Interviewer: A tyrosine sits in a loop near the start of the target, Gp1.2, at a site that also takes in helix and strand. What does a minibinder need there?

The target is: MGRLYNGNLNDFKAACNRLYQLDFAVIAVEQEGSPNIKATMYLRIEDRTGRIVVQEEIHHCDEDVLYNMCTDWLNRMYDQLKDWK

The starting binder, our first working design, is: LSEKEIAKLLISAFKKNMSRIKEHVKESLKRAGASPDGIDISKAEVVEVDGNYVVFKVTNDVEIILNLDGNDIKMFIFIFTPGKKYIFIYKL

A model of the two together, with the target as the first chain:
């Protein structure tokens, strides 16, 4: 199967990298959808000790839109978490 | 740094940090509900080079991206299981 790093993956990686600069880790789990069932991304941001700081579940039938929604959420979390430093 | 120089740096970093990378891959596999047994990251193949990252294929189900981000090397570990894609991010 070919490489599945679509065009929105670069923005997603950048959002993760920004959170890592604040010493947070991102864990993402995509559960594939099927016809008439939305795909789900389970997102988790952990601190240095591995504790879950915040998490979210995002649903969409279009994988590109799903990754954009995930990136938007990560950027919003970055804005909130940077204020806690 | 040129694209070729960045690729050399990332490939060298992969080789120099195999112990840490293997531990992260094993942990990622466990968190994804897969067996960490039999993973040999020393046999990883470079399958893509693009600007500031290199993709290493370990198996059909395990891929590692090293990404130069400023002065840091970030590592993305992809674990593919039936119907799921796990993405774990570490600093190398």
């Amino acid at each position: 199967m070919g490489r599945l790093y679509n065009g929105n993956l670069n923005d997603f990686k950048a959002a993760c990298n920004r959170l890592y600069q604040l010493d947070f880790a991102v864990i993402a789990v995509e559960q594939e959808g099927s016809p008439n069932i939305k795909a789900t991304m389970y997102l988790r941001i952990e601190d240095r000790t591995g504790r879950i700081v915040v998490q979210e579940e995002i649903h969409h039938c279009d994988e590109d839109v799903l990754y954009n929604m995930c990136t938007d959420w990560l950027n919003r979390m970055y804005d909130q978490l940077k204020d806690w430093k | 740094l040129s694209e070729k120089e960045i690729a050399k740096l990332l490939i060298s970093a992969f080789k120099k940090n195999m112990s840490r990378i293997k531990e992260h891959v094993k942990e990622s596999l466990k968190r994804a509900g897969a067996s960490p047994d039999g993973i040999d990251i020393s046999k990883a193949e470079v399958v893509e080079v693009d600007g500031n990252y290199v993709v290493f294929k370990v198996t059909n189900d395990v891929e590692i991206i090293l990404n130069l981000d400023g002065n840091d090397i970030k590592m993305f570990i992809f674990i593919f299981t039936p119907g799921k894609k796990y993405i774990f991010i570490y600093k190398l």

Designer: The structures and binding effects are all computed, not measured, and could be mistaken. Every change is in the binder, and the residues it touches are the target's.

Interviewer: The first candidate changes Phe76 to Trp, Lys84 to Arg, Lys85 to Val and Phe88 to Arg. Phe76 touches Lys13 and Cys16, while the others meet Ile27, Glu30, Gln31, Glu63 and Tyr67. Does this help or harm?

Designer: Neither, really, in the prediction, so we leave it. The binder sits differently: its Arg84 reaches Phe12, Cys16 and Val26, Val85 pairs with the Val26 and Ala28 backbone, and Trp76 loses steady contact. Arg88 takes over Lys85's salt bridges to Glu30 and Glu63, perhaps compensating.

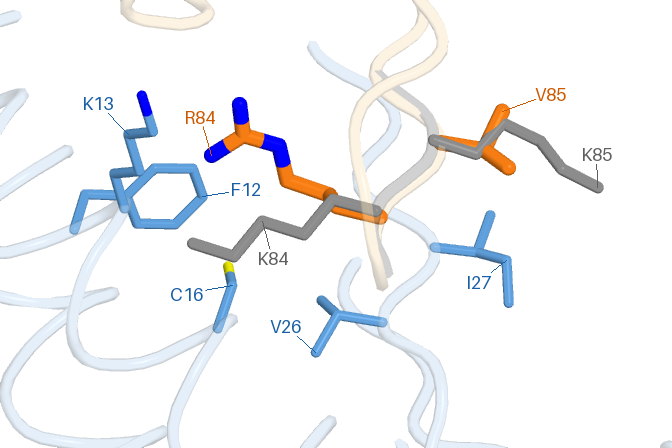
Lys85 to Val and Lys84 to Arg near target Phe12, Cys16, Val26 and Ile27, with the old binder overlaid on the new pose, old side chains gray, new orange and target blue. Dashes in these pictures mark polar contacts in a single prediction; some don't hold up in repeat predictions, and the text doesn't count them.

Interviewer: Glu48 only grazes Tyr5. Does binding survive Glu48 to Asp?

Designer: Yes, it is predicted intact, with no gain. Asp makes no lasting contact, so that touch probably matters little.

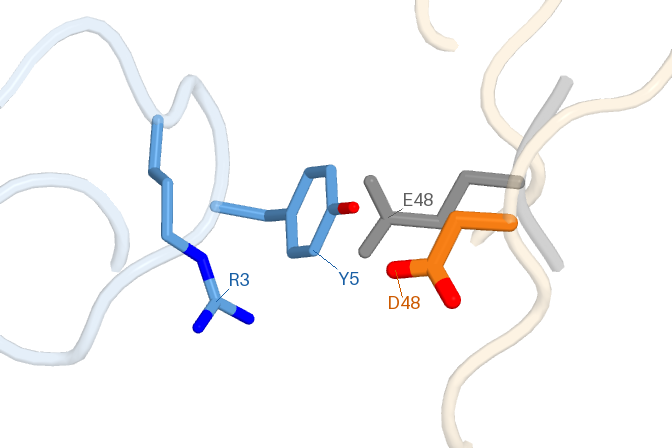
Glu48 to Asp, with target Arg3 and Tyr5.

Interviewer: Ile87 rests on Ala28, and their backbones hydrogen-bond. Is Ile87 to Met tighter or looser?

Designer: Neither; modelled affinity is about level. Met keeps both contacts, and backbone pairing can suit various side chains.

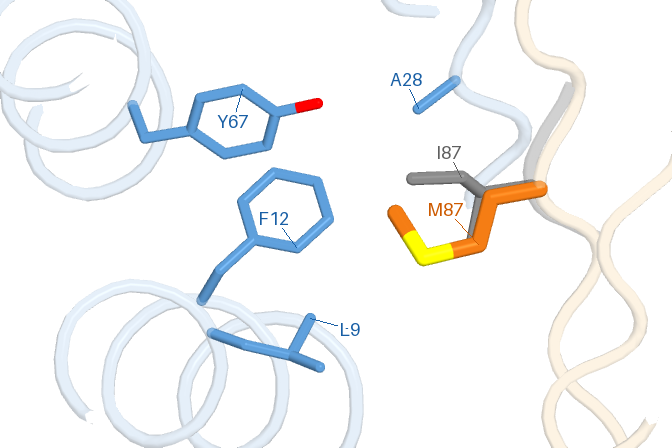
Ile87 to Met, with target Phe12 and Ala28.

Interviewer: Asn67 hydrogen-bonds to Asn17. Is Asn67 to Leu likely to hurt?

Designer: Yes, it is expected to. No reliable pose emerges, so blaming the lost polar group is only a guess.

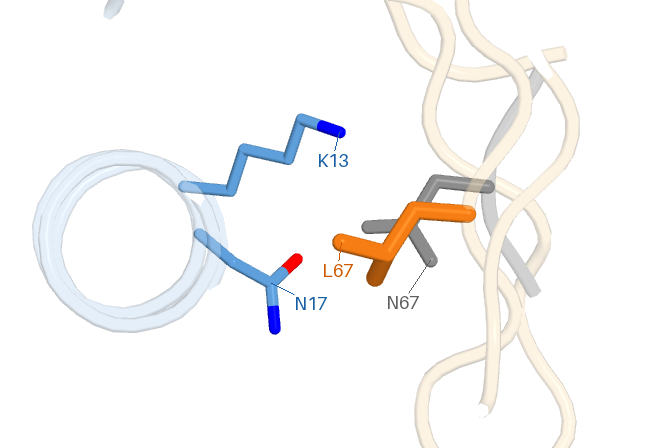
Asn67 to Leu, with target Lys13 and Asn17.

Interviewer: Phe76 lies against Lys13 and Cys16. Does Phe76 to Ile help or harm?

Designer: Neither, as modelled. Ile still touches Lys13, so another hydrophobic group seems adequate, even though binder Asn67 loses its bond to Asn17.

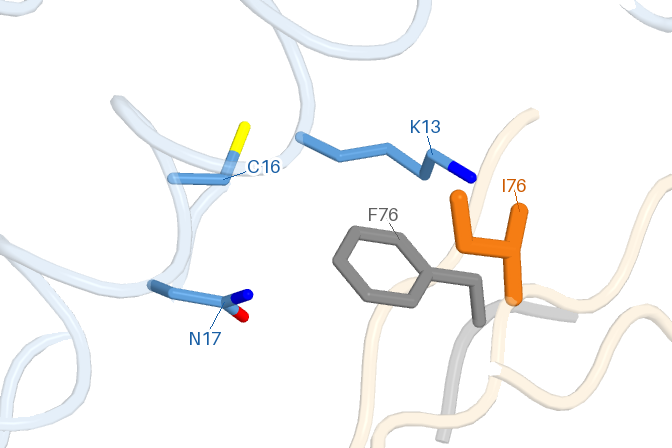
Phe76 to Ile, with target Lys13, Cys16 and Asn17.

Interviewer: Val55 contacts Tyr5. Does binding survive Val55 to Phe?

Designer: Yes, predicted binding holds. Phe merely brushes Lys13, so the extra bulk apparently adds little.

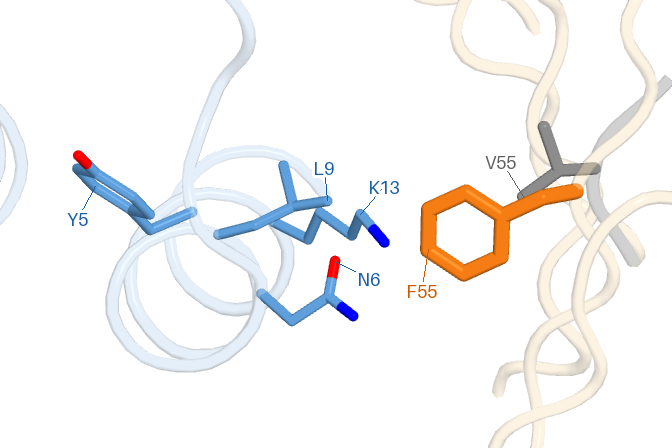
Val55 to Phe, with target Tyr5 and Lys13.

Interviewer: Asp69 sits against Asn17. Tighter or looser with Asp69 to Glu?

Designer: Neither, by prediction. Glu hydrogen-bonds to Asn17 while binder Asn67 stops doing so, plausibly an even trade.

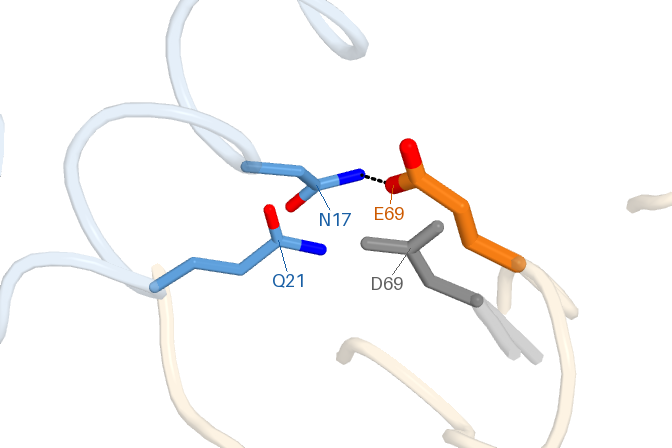
Asp69 to Glu, with target Asn17 and Gln21.

Interviewer: Lys84 leans on Gln31. Would Lys84 to His hurt?

Designer: No, the computed interaction stays about the same. His also touches Gln31, suggesting that lysine's charge is dispensable.

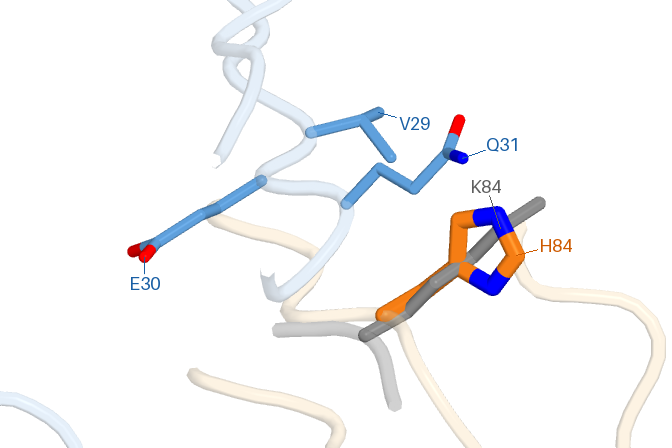
Lys84 to His, with target Val29, Glu30 and Gln31.

Interviewer: Lys91 just skims Tyr20. Tell me plainly whether Lys91 to Met helps or harms.

Designer: It harms predicted binding. There is no trustworthy pose, and so faint a contact doesn't explain the loss. The working design is still the starting one.

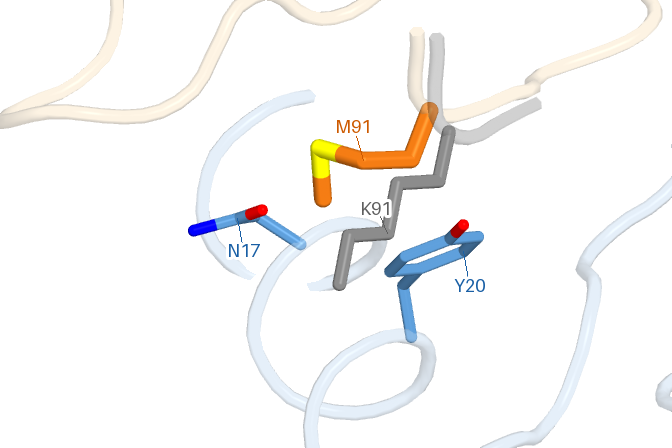
Lys91 to Met, with target Asn17 and Tyr20.

Interviewer: Ile89 nestles against Cys16, Tyr20 and Val26. Does binding survive Ile89 to Asn?

Designer: Yes, and it is predicted to improve greatly. Asn keeps Cys16 and hydrogen-bonds to Asn17, while binder Tyr53 and Glu63 settle against Tyr5. A small amide may suit the polar helix surface and let the binder seat better. This becomes the working design.

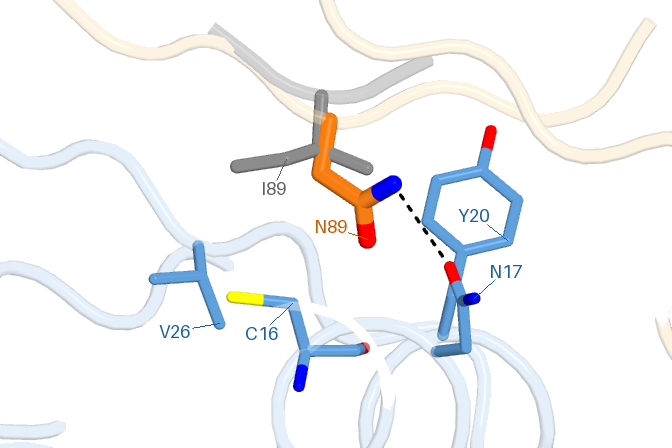
Ile89 to Asn, with target Cys16, Asn17, Tyr20 and Val26.

Interviewer: Lys74 touches Asn17 and bonds to its backbone. Is Lys74 to Phe tighter or looser?

Designer: Tighter, in the model, and we keep it. The ring spans Asn17, Tyr20 and Gln21, probably burying more of the target helix.

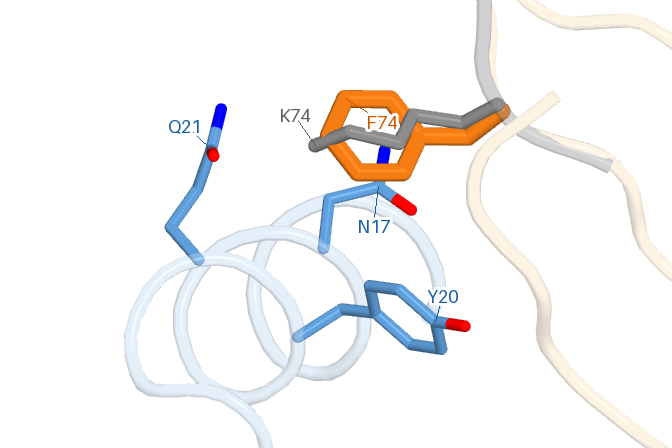
Lys74 to Phe, with target Asn17, Tyr20 and Gln21.

Interviewer: With that ring across Asn17, Tyr20 and Gln21, is Phe74 to Val likely to hurt?

Designer: Yes, predicted binding weakens. Val reaches only Asn17 and seems too short to cover the patch. Phe stays.

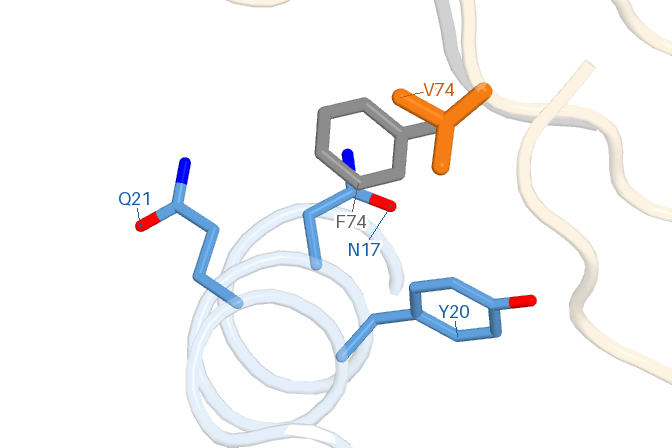
Phe74 to Val, with target Asn17, Tyr20 and Gln21.

Interviewer: Phe76 now meets Lys13, Cys16 and Asn17. Does Phe76 to Asp help or harm?

Designer: It harms, by prediction. Asp touches only Lys13, without a salt bridge. Since Ile is tolerated in the earlier candidate, lost hydrophobic character is a likelier cause than the missing ring.

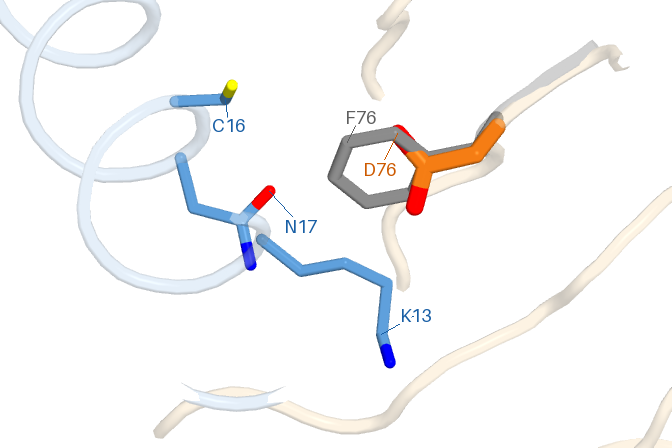
Phe76 to Asp, with target Lys13, Cys16 and Asn17.

Interviewer: Next come Ile65 to Met, Phe80 to Met, Gly83 to Lys and Ile87 to Leu. Ile65 and, faintly, Phe80 touch Tyr5. Gly83 pairs with the Glu32 backbone, and Ile87 meets Phe12, Ala28 and Tyr67. Does binding survive intact?

Designer: No, it weakens in the model. Met65 shifts to Lys13, Met80 grazes Leu4, Lys83 lacks the backbone bond, and Leu87 keeps only Phe12 and the Ala28 backbone bond. Several Tyr5 contacts also vanish. Any of these losses could contribute, so no single change takes the blame.

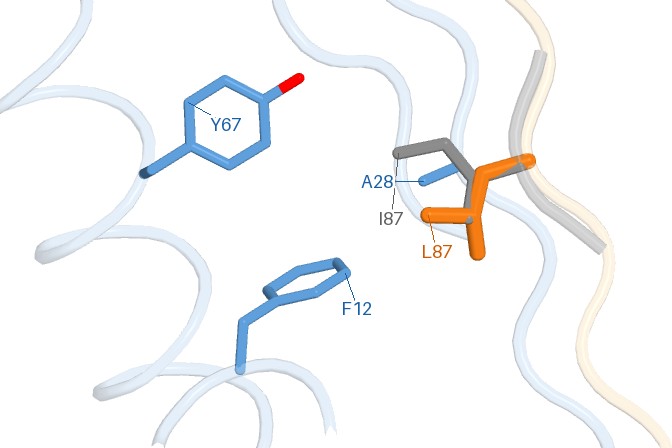
Ile87 to Leu, with target Phe12, Ala28 and Tyr67.

Interviewer: Another candidate combines Asp50 to Lys, Tyr53 to Asp, Glu63 to Tyr and Tyr86 to His. Asp50 has no stable partner, Tyr53 touches Tyr5 and Asn6, binder Glu63 bonds to Tyr5, and Tyr86 rests on Val29. Tighter or looser?

Designer: Tighter, as computed, and all four carry forward. Lys50 lies against Tyr5, Asp53 hydrogen-bonds to Tyr5 and forms a salt bridge with Lys13, Tyr63 covers Met1 and Leu4, and His86 keeps Val29. Wider loop coverage and the new charge pair may both help, but their shares can't be separated.

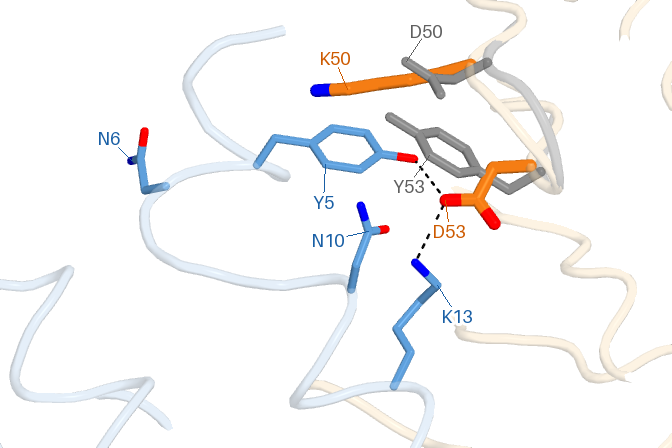
Tyr53 to Asp and Asp50 to Lys, with target Tyr5, Asn6 and Lys13.

Interviewer: Phe74 still covers Asn17, Tyr20 and Gln21. Would Phe74 to Tyr hurt?

Designer: No, the predicted interaction is much the same, so Phe stays. Tyr keeps Asn17 and Tyr20 and hydrogen-bonds to Gln21, while binder Asp72 loses its bond there. The ring seems to be what counts.

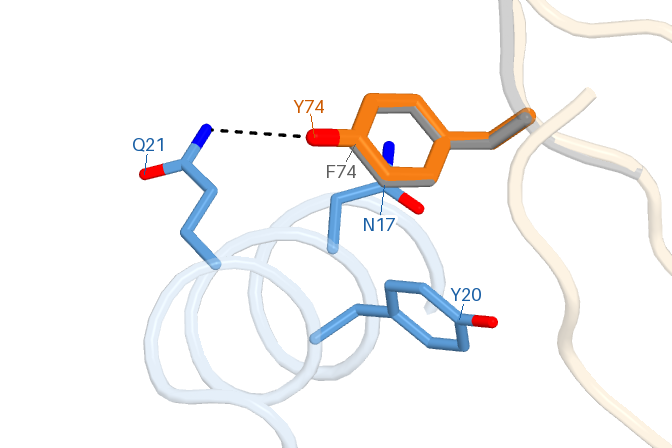
Phe74 to Tyr, with target Asn17, Tyr20 and Gln21.

Interviewer: Lys84 now touches Val29 and Gln31. Does Lys84 to His help or harm in this setting?

Designer: Neither, really, as modelled. His keeps both contacts, which probably explains the tie, and Lys remains.

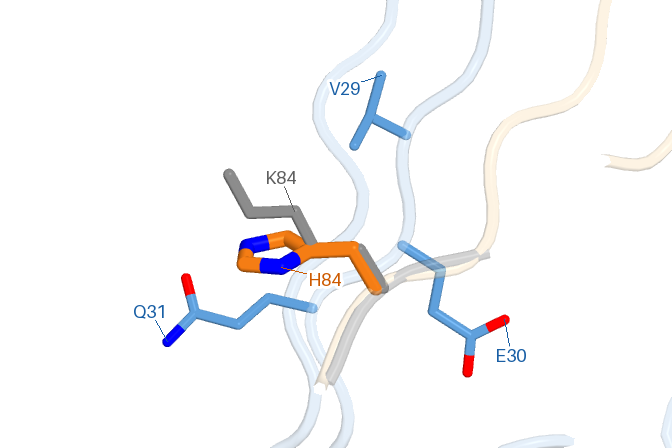
Lys84 to His, with target Val29, Glu30 and Gln31.

Interviewer: Which design comes out best overall?

Designer: The one carrying Ile89 to Asn, Lys74 to Phe, and the joint changes to Lys50, Asp53, Tyr63 and His86. It is predicted to bind far better than the start, with a confidently modelled interface.

Its sequence is: LSEKEIAKLLISAFKKNMSRIKEHVKESLKRAGASPDGIDISKAEVVEVKGNDVVFKVTNDVYIILNLDGNDIFMFIFIFTPGKKHIFNYKL

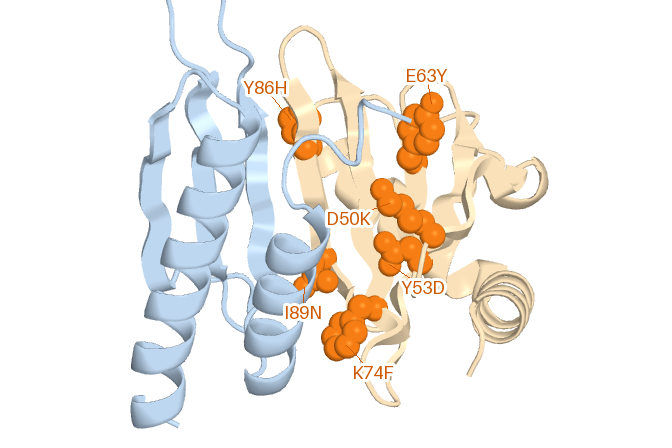
The whole final complex, with the target pale blue, the binder pale orange and side chains that differ from the start as orange spheres.

Interviewer: So what does this target want from a binder?

Designer: The predictions favor backbone pairing from binder positions 83, 85 and 87 to target Glu32, Glu30 and Ala28. Against the target helix, they favor Asn over Ile at 89, the largest gain, although its bond to Asn17 is absent from the final model. Nearby they favor an aromatic ring at 74, a hydrophobic side chain at 76 and polar Asn at 67. Around the target's Tyr5 loop, they favor Ile65 with Lys50, Asp53 and Tyr63, though that evidence comes only from grouped changes.

Binder positions 48, 55, 69 and 84 tolerate the replacements tried. The predictions argue against a small side chain at 74, an acid at 76, and trading Asn67 for Leu or Lys91 for Met.